# Fitting a helical minibinder to a DUF1440 protein

How does a binder grip a surface that offers few large side chains to hold? This site on a DUF1440 domain-containing protein from Oxalobacteraceae is a nonpolar helical face rich in alanine, with basic residues at one end and a phenylalanine and a glutamine toward the other. An 80-residue minibinder has to accommodate both its shape and its changing chemistry. All structures and binding effects described here are inferred by computation, not observed.

Target sequence: MKAFPLALRHGALSGSLASILSAAALAACGKRETGSMFAAVNAISHWLWGDRAALRDEPSFRHTALGYAIHHASGMFWGVLFERYVSRILDRKKVAPTLAAAAGATAVACFVDYQLTPHRLQPGYEMRLSRPALLLVYGAFGAGLAAGAWWLRRR

Starting binder: SEAQETEGDLLEWQIVLELALIVAALAELAYQSAIDRGKSPHNIAWSRAGLRLAQRHVRAYRRIIRRTRRKLRRVRRANQ

Computed backbone of the complex, before any changes:
């Protein structure tokens, strides 16, 4: 396992890239399915404001900025766990095993998000997005983890 | 050396397989939970598809491991 201080630094970067890419997917899927590129991110703010946040389509500090902050923090959490426990695969910089590990880590995150997490702490955007859209969002998240891990280990 | 690189590849895919087995176990729990809670046929079908995908990944990684083991044996014989 990677030491915790190093996992925090590397995982924050990998998790940030995963958060940015999945946020782009949230915006694209939200626009396609609801007409608002902010609806999915706004829904994340239900942690603070309750499920009525999922009804907000317009950008605002209360819903969009705070929803994104929660999203980004959550992605960094998973990025740190990813770098902490899977670093041996990532350190070898092989494309296929890195992608497989990122997919596995993302599947675990999805399971935890929806099977082990109380409703208040779930991501919230599942209230506005279809299941195929959720696959794209988590796919973008996993791609971000893999890309971040690879970028951190570039020569 | 080629033998050392192939040994690393084998260990790496063994770790990936372990993660895939965990994912498959979690997918099975999700599928069984959907059945036990009386979820709609649509939700059960989604859970079943997720489980089948996880199982396909496990099988794929086992195949990769078998091929990597065969490669390692060939490389070791070539070095004798």
């Amino acid at each position: 396992m990677k030491a915790f201080p190093l996992a925090l630094r590397h995982g924050a970067l990998s998790g940030s890239l995963a958060s940015i890419l999945s946020a782009a997917a949230l915006a694209a899927c939200g626009k396609r399915e609801t007409g608002s590129m902010f609806a999915a991110v706004n829904a994340i703010s239900h942690w603070l404001w309750g499920d009525r946040a999922a009804l907000r389509d317009e950008p605002s500090f209360r819903h969009t900025a705070l929803g994104y902050a929660i999203h980004h923090a959550s992605g960094m959490f998973w990025g740190v766990l990813f770098e902490r426990y899977v670093s041996r695969i990532l350190d070898r910089k092989k494309v296929a095993p890195t992608l497989a590990a990122a997919a596995g880590a993302t599947a675990v995150a999805c399971f935890v998000d929806y099977q082990l997490t109380p409703h208040r702490l779930q991501p919230g955007y599942e209230m506005r997005l279809s299941r195929p859209a959720l696959l794209l969002v988590y796919g973008a998240f996993g791609a971000g983890l893999a890309a971040g891990a690879w970028w951190l280990r570039r020569r | 050396s080629e033998a050392q690189e192939t040994e690393g590849d084998l260990l790496e895919w063994q770790i990936v397989l372990e993660l895939a087995l965990i994912v498959a176990a979690l997918a099975e729990l999700a599928y069984q939970s959907a059945i036990d809670r009386g979820k709609s046929p649509h939700n059960i079908a989604w859970s079943r598809a997720g489980l089948r995908l996880a199982q396909r990944h496990v099988r794929a990684y086992r195949r990769i491991i078998r091929r990597t083991r065969r490669k390692l044996r060939r490389v070791r014989r070539a070095n004798q």

The binder's first helix runs along this face, while its second reaches target Arg131 and Leu135. Each step makes one substitution in the incumbent, the best design so far, and is judged against it.

## The first helix, the basic patch and the nonpolar face

Step 1 is E12F, and what it does, basically, is reduce predicted binding. Binder Glu12 rests against target Ile89 and Arg92 and forms a salt bridge with the arginine. With phenylalanine, the binder cannot be placed reliably. A likely reason is that the bulky, neutral ring offers Arg92 no countercharge.

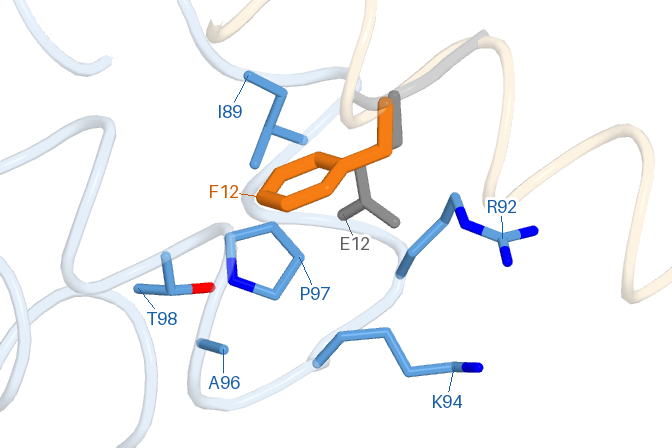
E12F laid onto the earlier design's pose, with the old side chain gray, the new one orange and target residues, including Ile89, Arg92 and Pro97, blue. Throughout, dashed lines are the polar contacts of just the one model drawn; the text follows the consensus of the predictions, so the two can differ.

In the L19F variant of step 2, predicted recognition of the target is poorer. Binder Leu19 lies over target Ala101 and Gly104, where the helices can approach closely. The variant has no dependable binding geometry, so it is only an inference that a rigid ring fits this space less well.

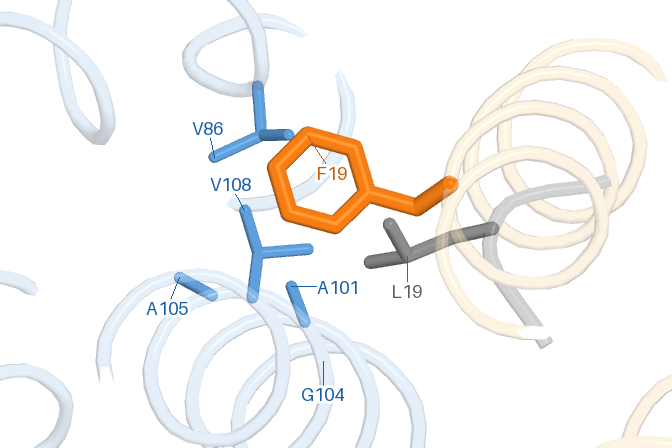
L19F beside target Ala101, Gly104 and Ala105.

The E5Y substitution in step 3 compromises predicted affinity. Binder Glu5 pairs with target Lys94, whereas the tyrosine variant's position on the target is uncertain. Tyrosine can form hydrogen bonds but is normally uncharged, so the lost salt bridge is a plausible cause. The starting design remains the incumbent.

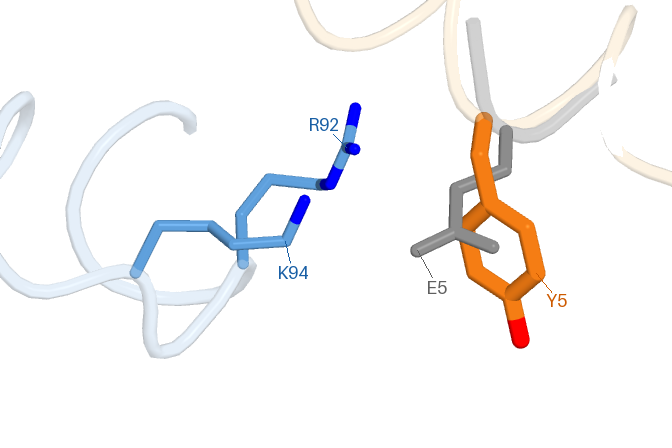
E5Y with target Arg92 and Lys94.

## The edges of the site

Step 4, S33R, boosts predicted binding greatly. Binder Ser33 only grazes target Gln115. Arginine lies against that glutamine and hydrogen-bonds to both its side chain and its backbone, apparently because it carries donor groups across a gap that serine cannot span. This variant becomes the incumbent.

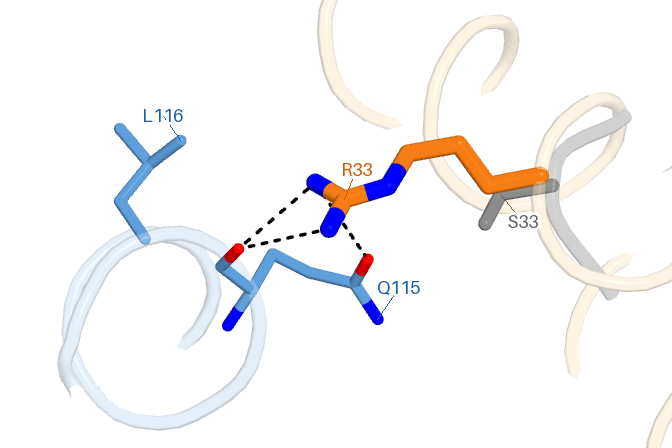
S33R with target Gln115 and Leu116.

With W46Y in step 5, modelled recognition is poorer. Binder Trp46, on the second helix, covers target Arg131 and Leu135, but tyrosine meets only Arg131. The smaller ring seems unable to reach across to the leucine, and Trp46 stays.

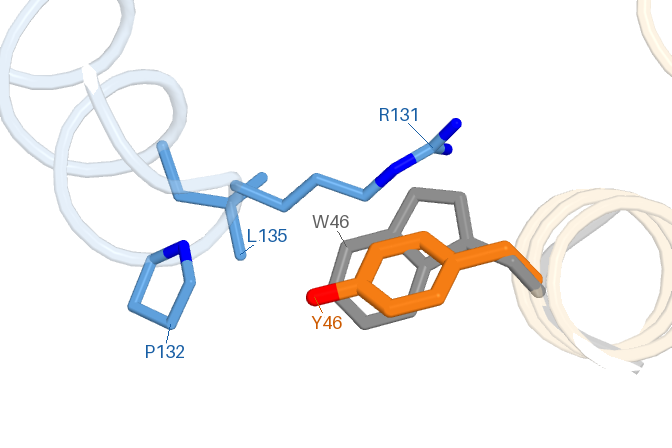
W46Y near target Arg131, Pro132 and Leu135.

The D9Q substitution in step 6 severely compromises expected affinity. Binder Asp9 forms salt bridges with target Arg92 and Lys94, and with glutamine no trustworthy complex emerges. A neutral amide probably cannot replace a carboxylate shared between positive charges, so Asp9 is kept.

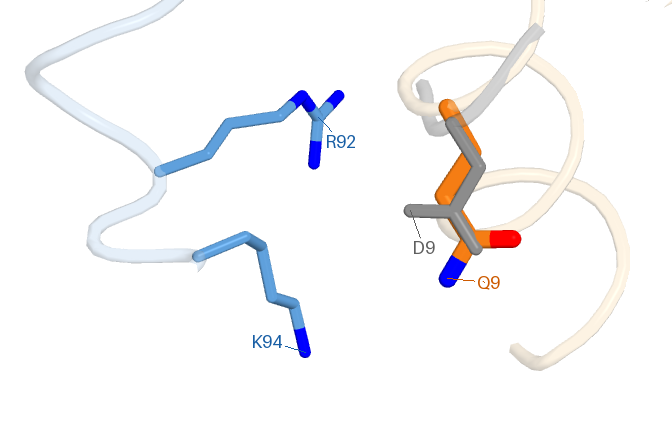
D9Q beside target Arg92 and Lys94.

What W46I does in step 7 is sharply reduce predicted binding. Like tyrosine, isoleucine keeps target Arg131 and loses Leu135, so the contacts alone do not explain the larger penalty. Perhaps a flat aromatic ring lies against arginine better than a branched aliphatic group does. The incumbent is unchanged.

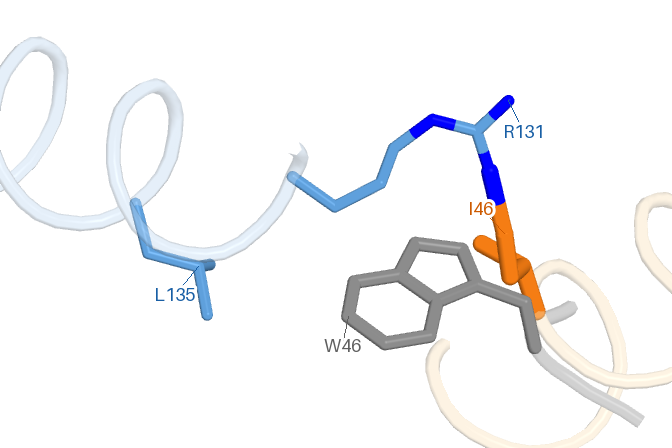
W46I with target Arg131 and Leu135.

## From the middle of the face to the basic patch

In the V23S variant of step 8, computed recognition is poorer. Binder Val23 sits against target Gly104 and Ala107, while serine merely brushes Ala107, Val108 and Phe111. Other contacts shift: binder Trp13 gains target Ala100, and binder Ile22 and Leu26 gain target Val108, but binder Val16 loses target Pro97, and binder Leu29 and Ala30 lose target Phe111. A small polar group probably fills this nonpolar spot poorly and lets the helix settle differently. Val23 stays.

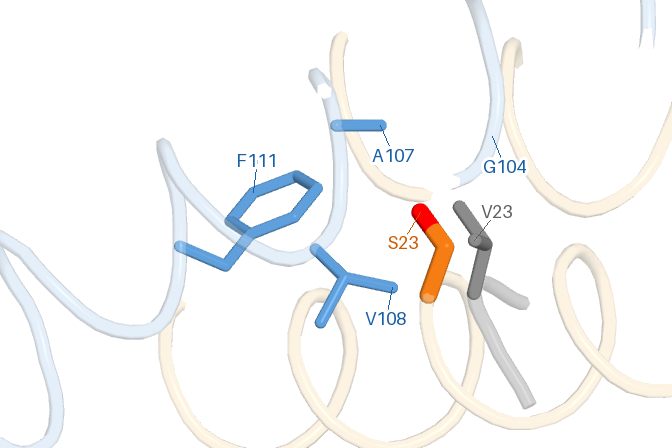
V23S among target Gly104, Ala107, Val108 and Phe111.

The L11V substitution in step 9 boosts predicted affinity. Binder Leu11 has no consistent target contact, and valine only skims target Arg88. Farther along, binder Leu26 gains target Val108 and binder Ala27 gains target Phe111, which binder Leu29 releases. The local contact explains little, so the benefit may come from a small reseating of the helix. Val11 joins Arg33 in the incumbent.

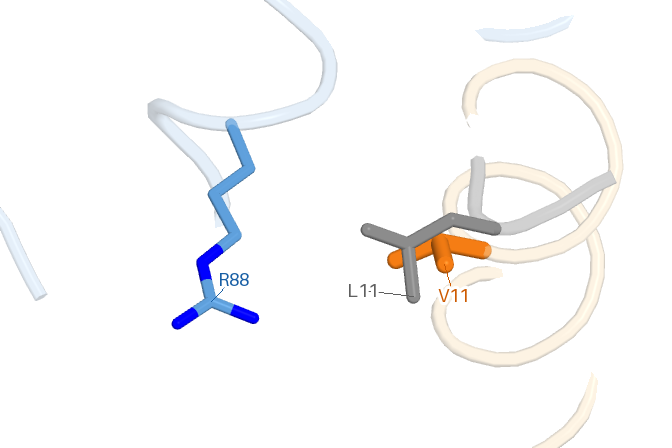
L11V beside target Arg88.

Step 10, E12D, strengthens modelled binding. Aspartate keeps glutamate's contacts with target Ile89, Arg92 and Pro97, including the salt bridge to Arg92, so no new partner accounts for the gain. The shorter chain may hold the same charge in place at a lower cost in flexibility. Together with E12F, this suggests a preference for a compact acid. Asp12 is carried forward.

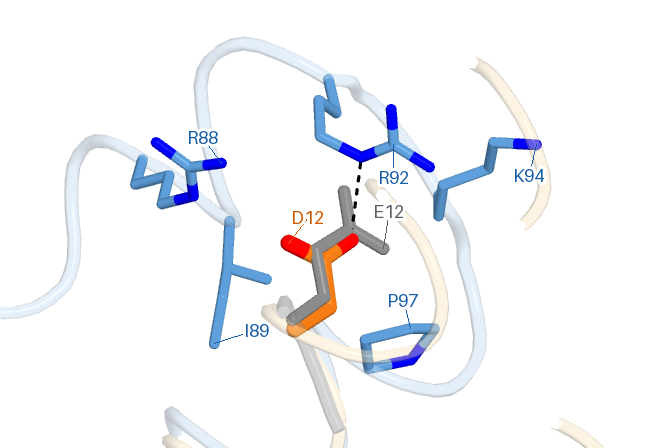
E12D with target Arg88, Ile89, Arg92 and Pro97.

## Around target Gln115 and Arg131

In the L29F variant of step 11, predicted recognition is essentially intact. Binder Leu29 makes glancing contact with target Leu116, and phenylalanine leans on Gln115 instead. This position seems peripheral enough to accept a ring without profiting from it, and the incumbent keeps leucine.

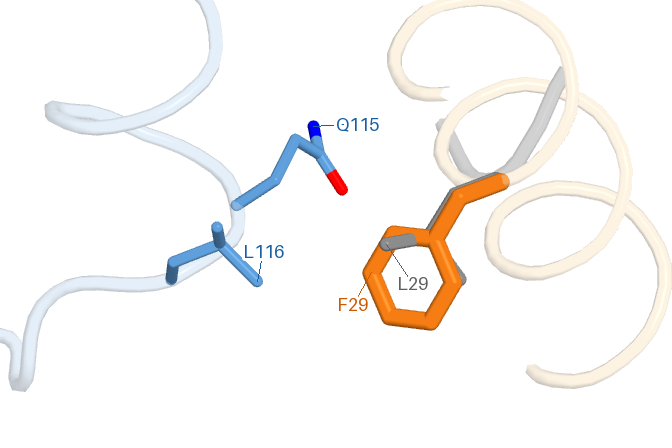
L29F near target Gln115 and Leu116.

The A30L substitution in step 12 greatly compromises computed affinity. Both alanine and leucine touch target Phe111 and Gln115, but with leucine, binder Ile15, Val23 and Leu26 lose target Arg88, Phe111 and Val108, respectively. The larger side chain probably acts as a wedge. A residue can thus keep its own partners while disturbing packing several turns away. Ala30 stays.

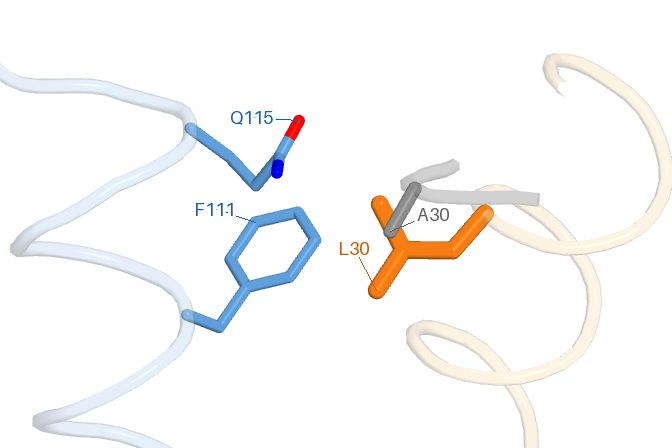
A30L against target Phe111 and Gln115.

What N43S does in step 13 is leave predicted binding about as it was. Serine preserves the hydrogen bond that binder Asn43 makes to target Arg131, suggesting that either small polar group suffices. Meanwhile, target Arg88 trades its contact with binder Ile15 for a salt bridge to binder Asp12 and a hydrogen bond to the backbone of binder Gly8. The incumbent retains Asn43.

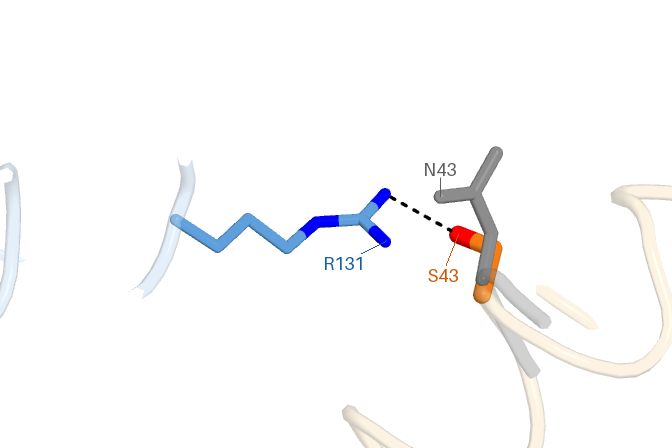
N43S beside target Arg131.

## Along the face from target Pro97 to Phe111

With V16T in step 14, expected recognition is poorer. Binder Val16 nestles against target Pro97 and Ala100, whereas threonine makes only light contact with these and Ile89. The side chains have nearly the same shape, so the likely cost is putting a hydroxyl where a methyl group met nonpolar surface.

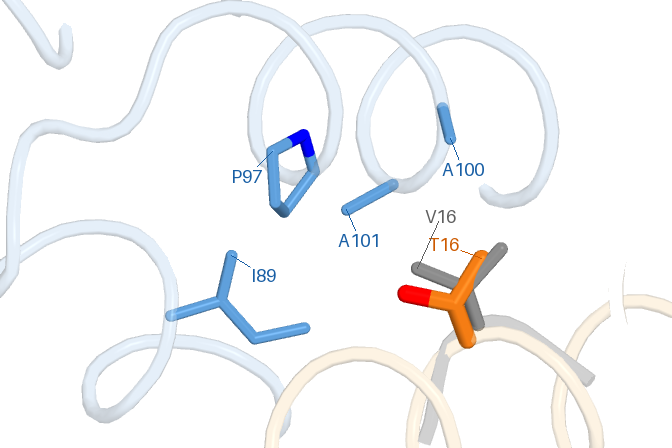
V16T among target Ile89, Pro97 and Ala100.

The V16F substitution in step 15 severely compromises predicted affinity. Valine's fit against target Pro97 and Ala100 gives way to a complex that cannot be modelled with confidence. Phenylalanine is nonpolar but presumably too large, so both size and polarity appear to matter here. Val16 is kept.

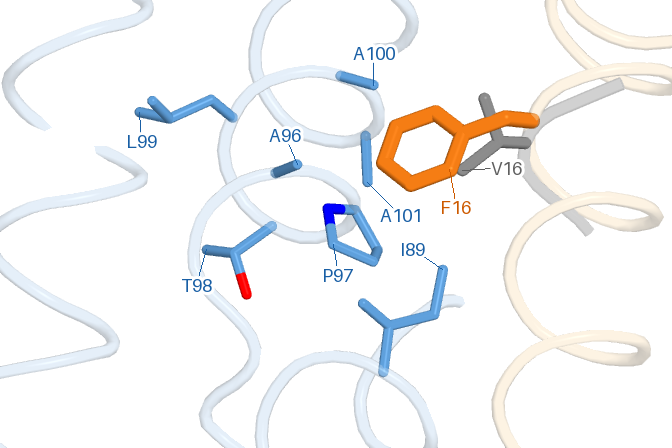
V16F laid onto the earlier design's pose, near target Ile89, Ala96, Pro97 and Ala100.

Step 16, A27G, reduces modelled binding. The methyl group of binder Ala27 touches target Phe111, while glycine makes no lasting contact. Phe111 also loses binder Val23 and picks up binder Leu29. The missing methyl and glycine's tendency to loosen helices may both contribute, and Ala27 stays.

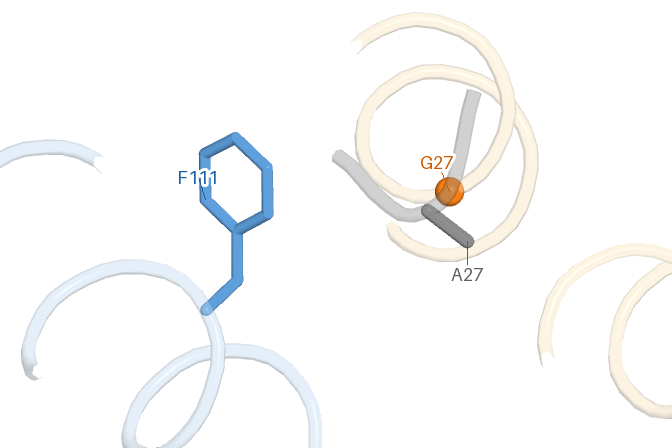
A27G beside target Phe111.

## The whole interface

The best design carries S33R, L11V and E12D, and it is predicted to bind far better than the start, with a confidently modelled interface.

Final binder: SEAQETEGDLVDWQIVLELALIVAALAELAYQRAIDRGKSPHNIAWSRAGLRLAQRHVRAYRRIIRRTRRKLRRVRRANQ

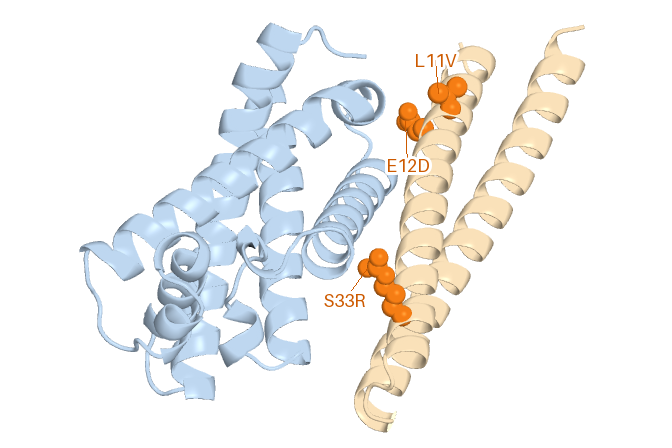
The final complex, with the target pale blue, the binder pale orange and the side chains changed by L11V, E12D and S33R as orange spheres.

The predictions favor acids at binder positions 5, 9 and 12, facing target Arg92 and Lys94, with aspartate preferred to glutamate at 12. At the other end, they favor arginine at binder position 33 to hydrogen-bond with target Gln115, and tryptophan at 46 to span target Arg131 and Leu135.

Between these anchors, they favor a closely fitted nonpolar stripe of binder Val16, Leu19, Val23, Ala27 and Ala30, with valine over leucine at nearby position 11. Binder position 29 accepts leucine or phenylalanine, and 43 accepts asparagine or serine. The changes to avoid, by these predictions, are neutralizing the acids, shrinking Trp46, adding bulk at 16, 19 or 30, placing a hydroxyl at 16 or 23, and removing the methyl group at 27.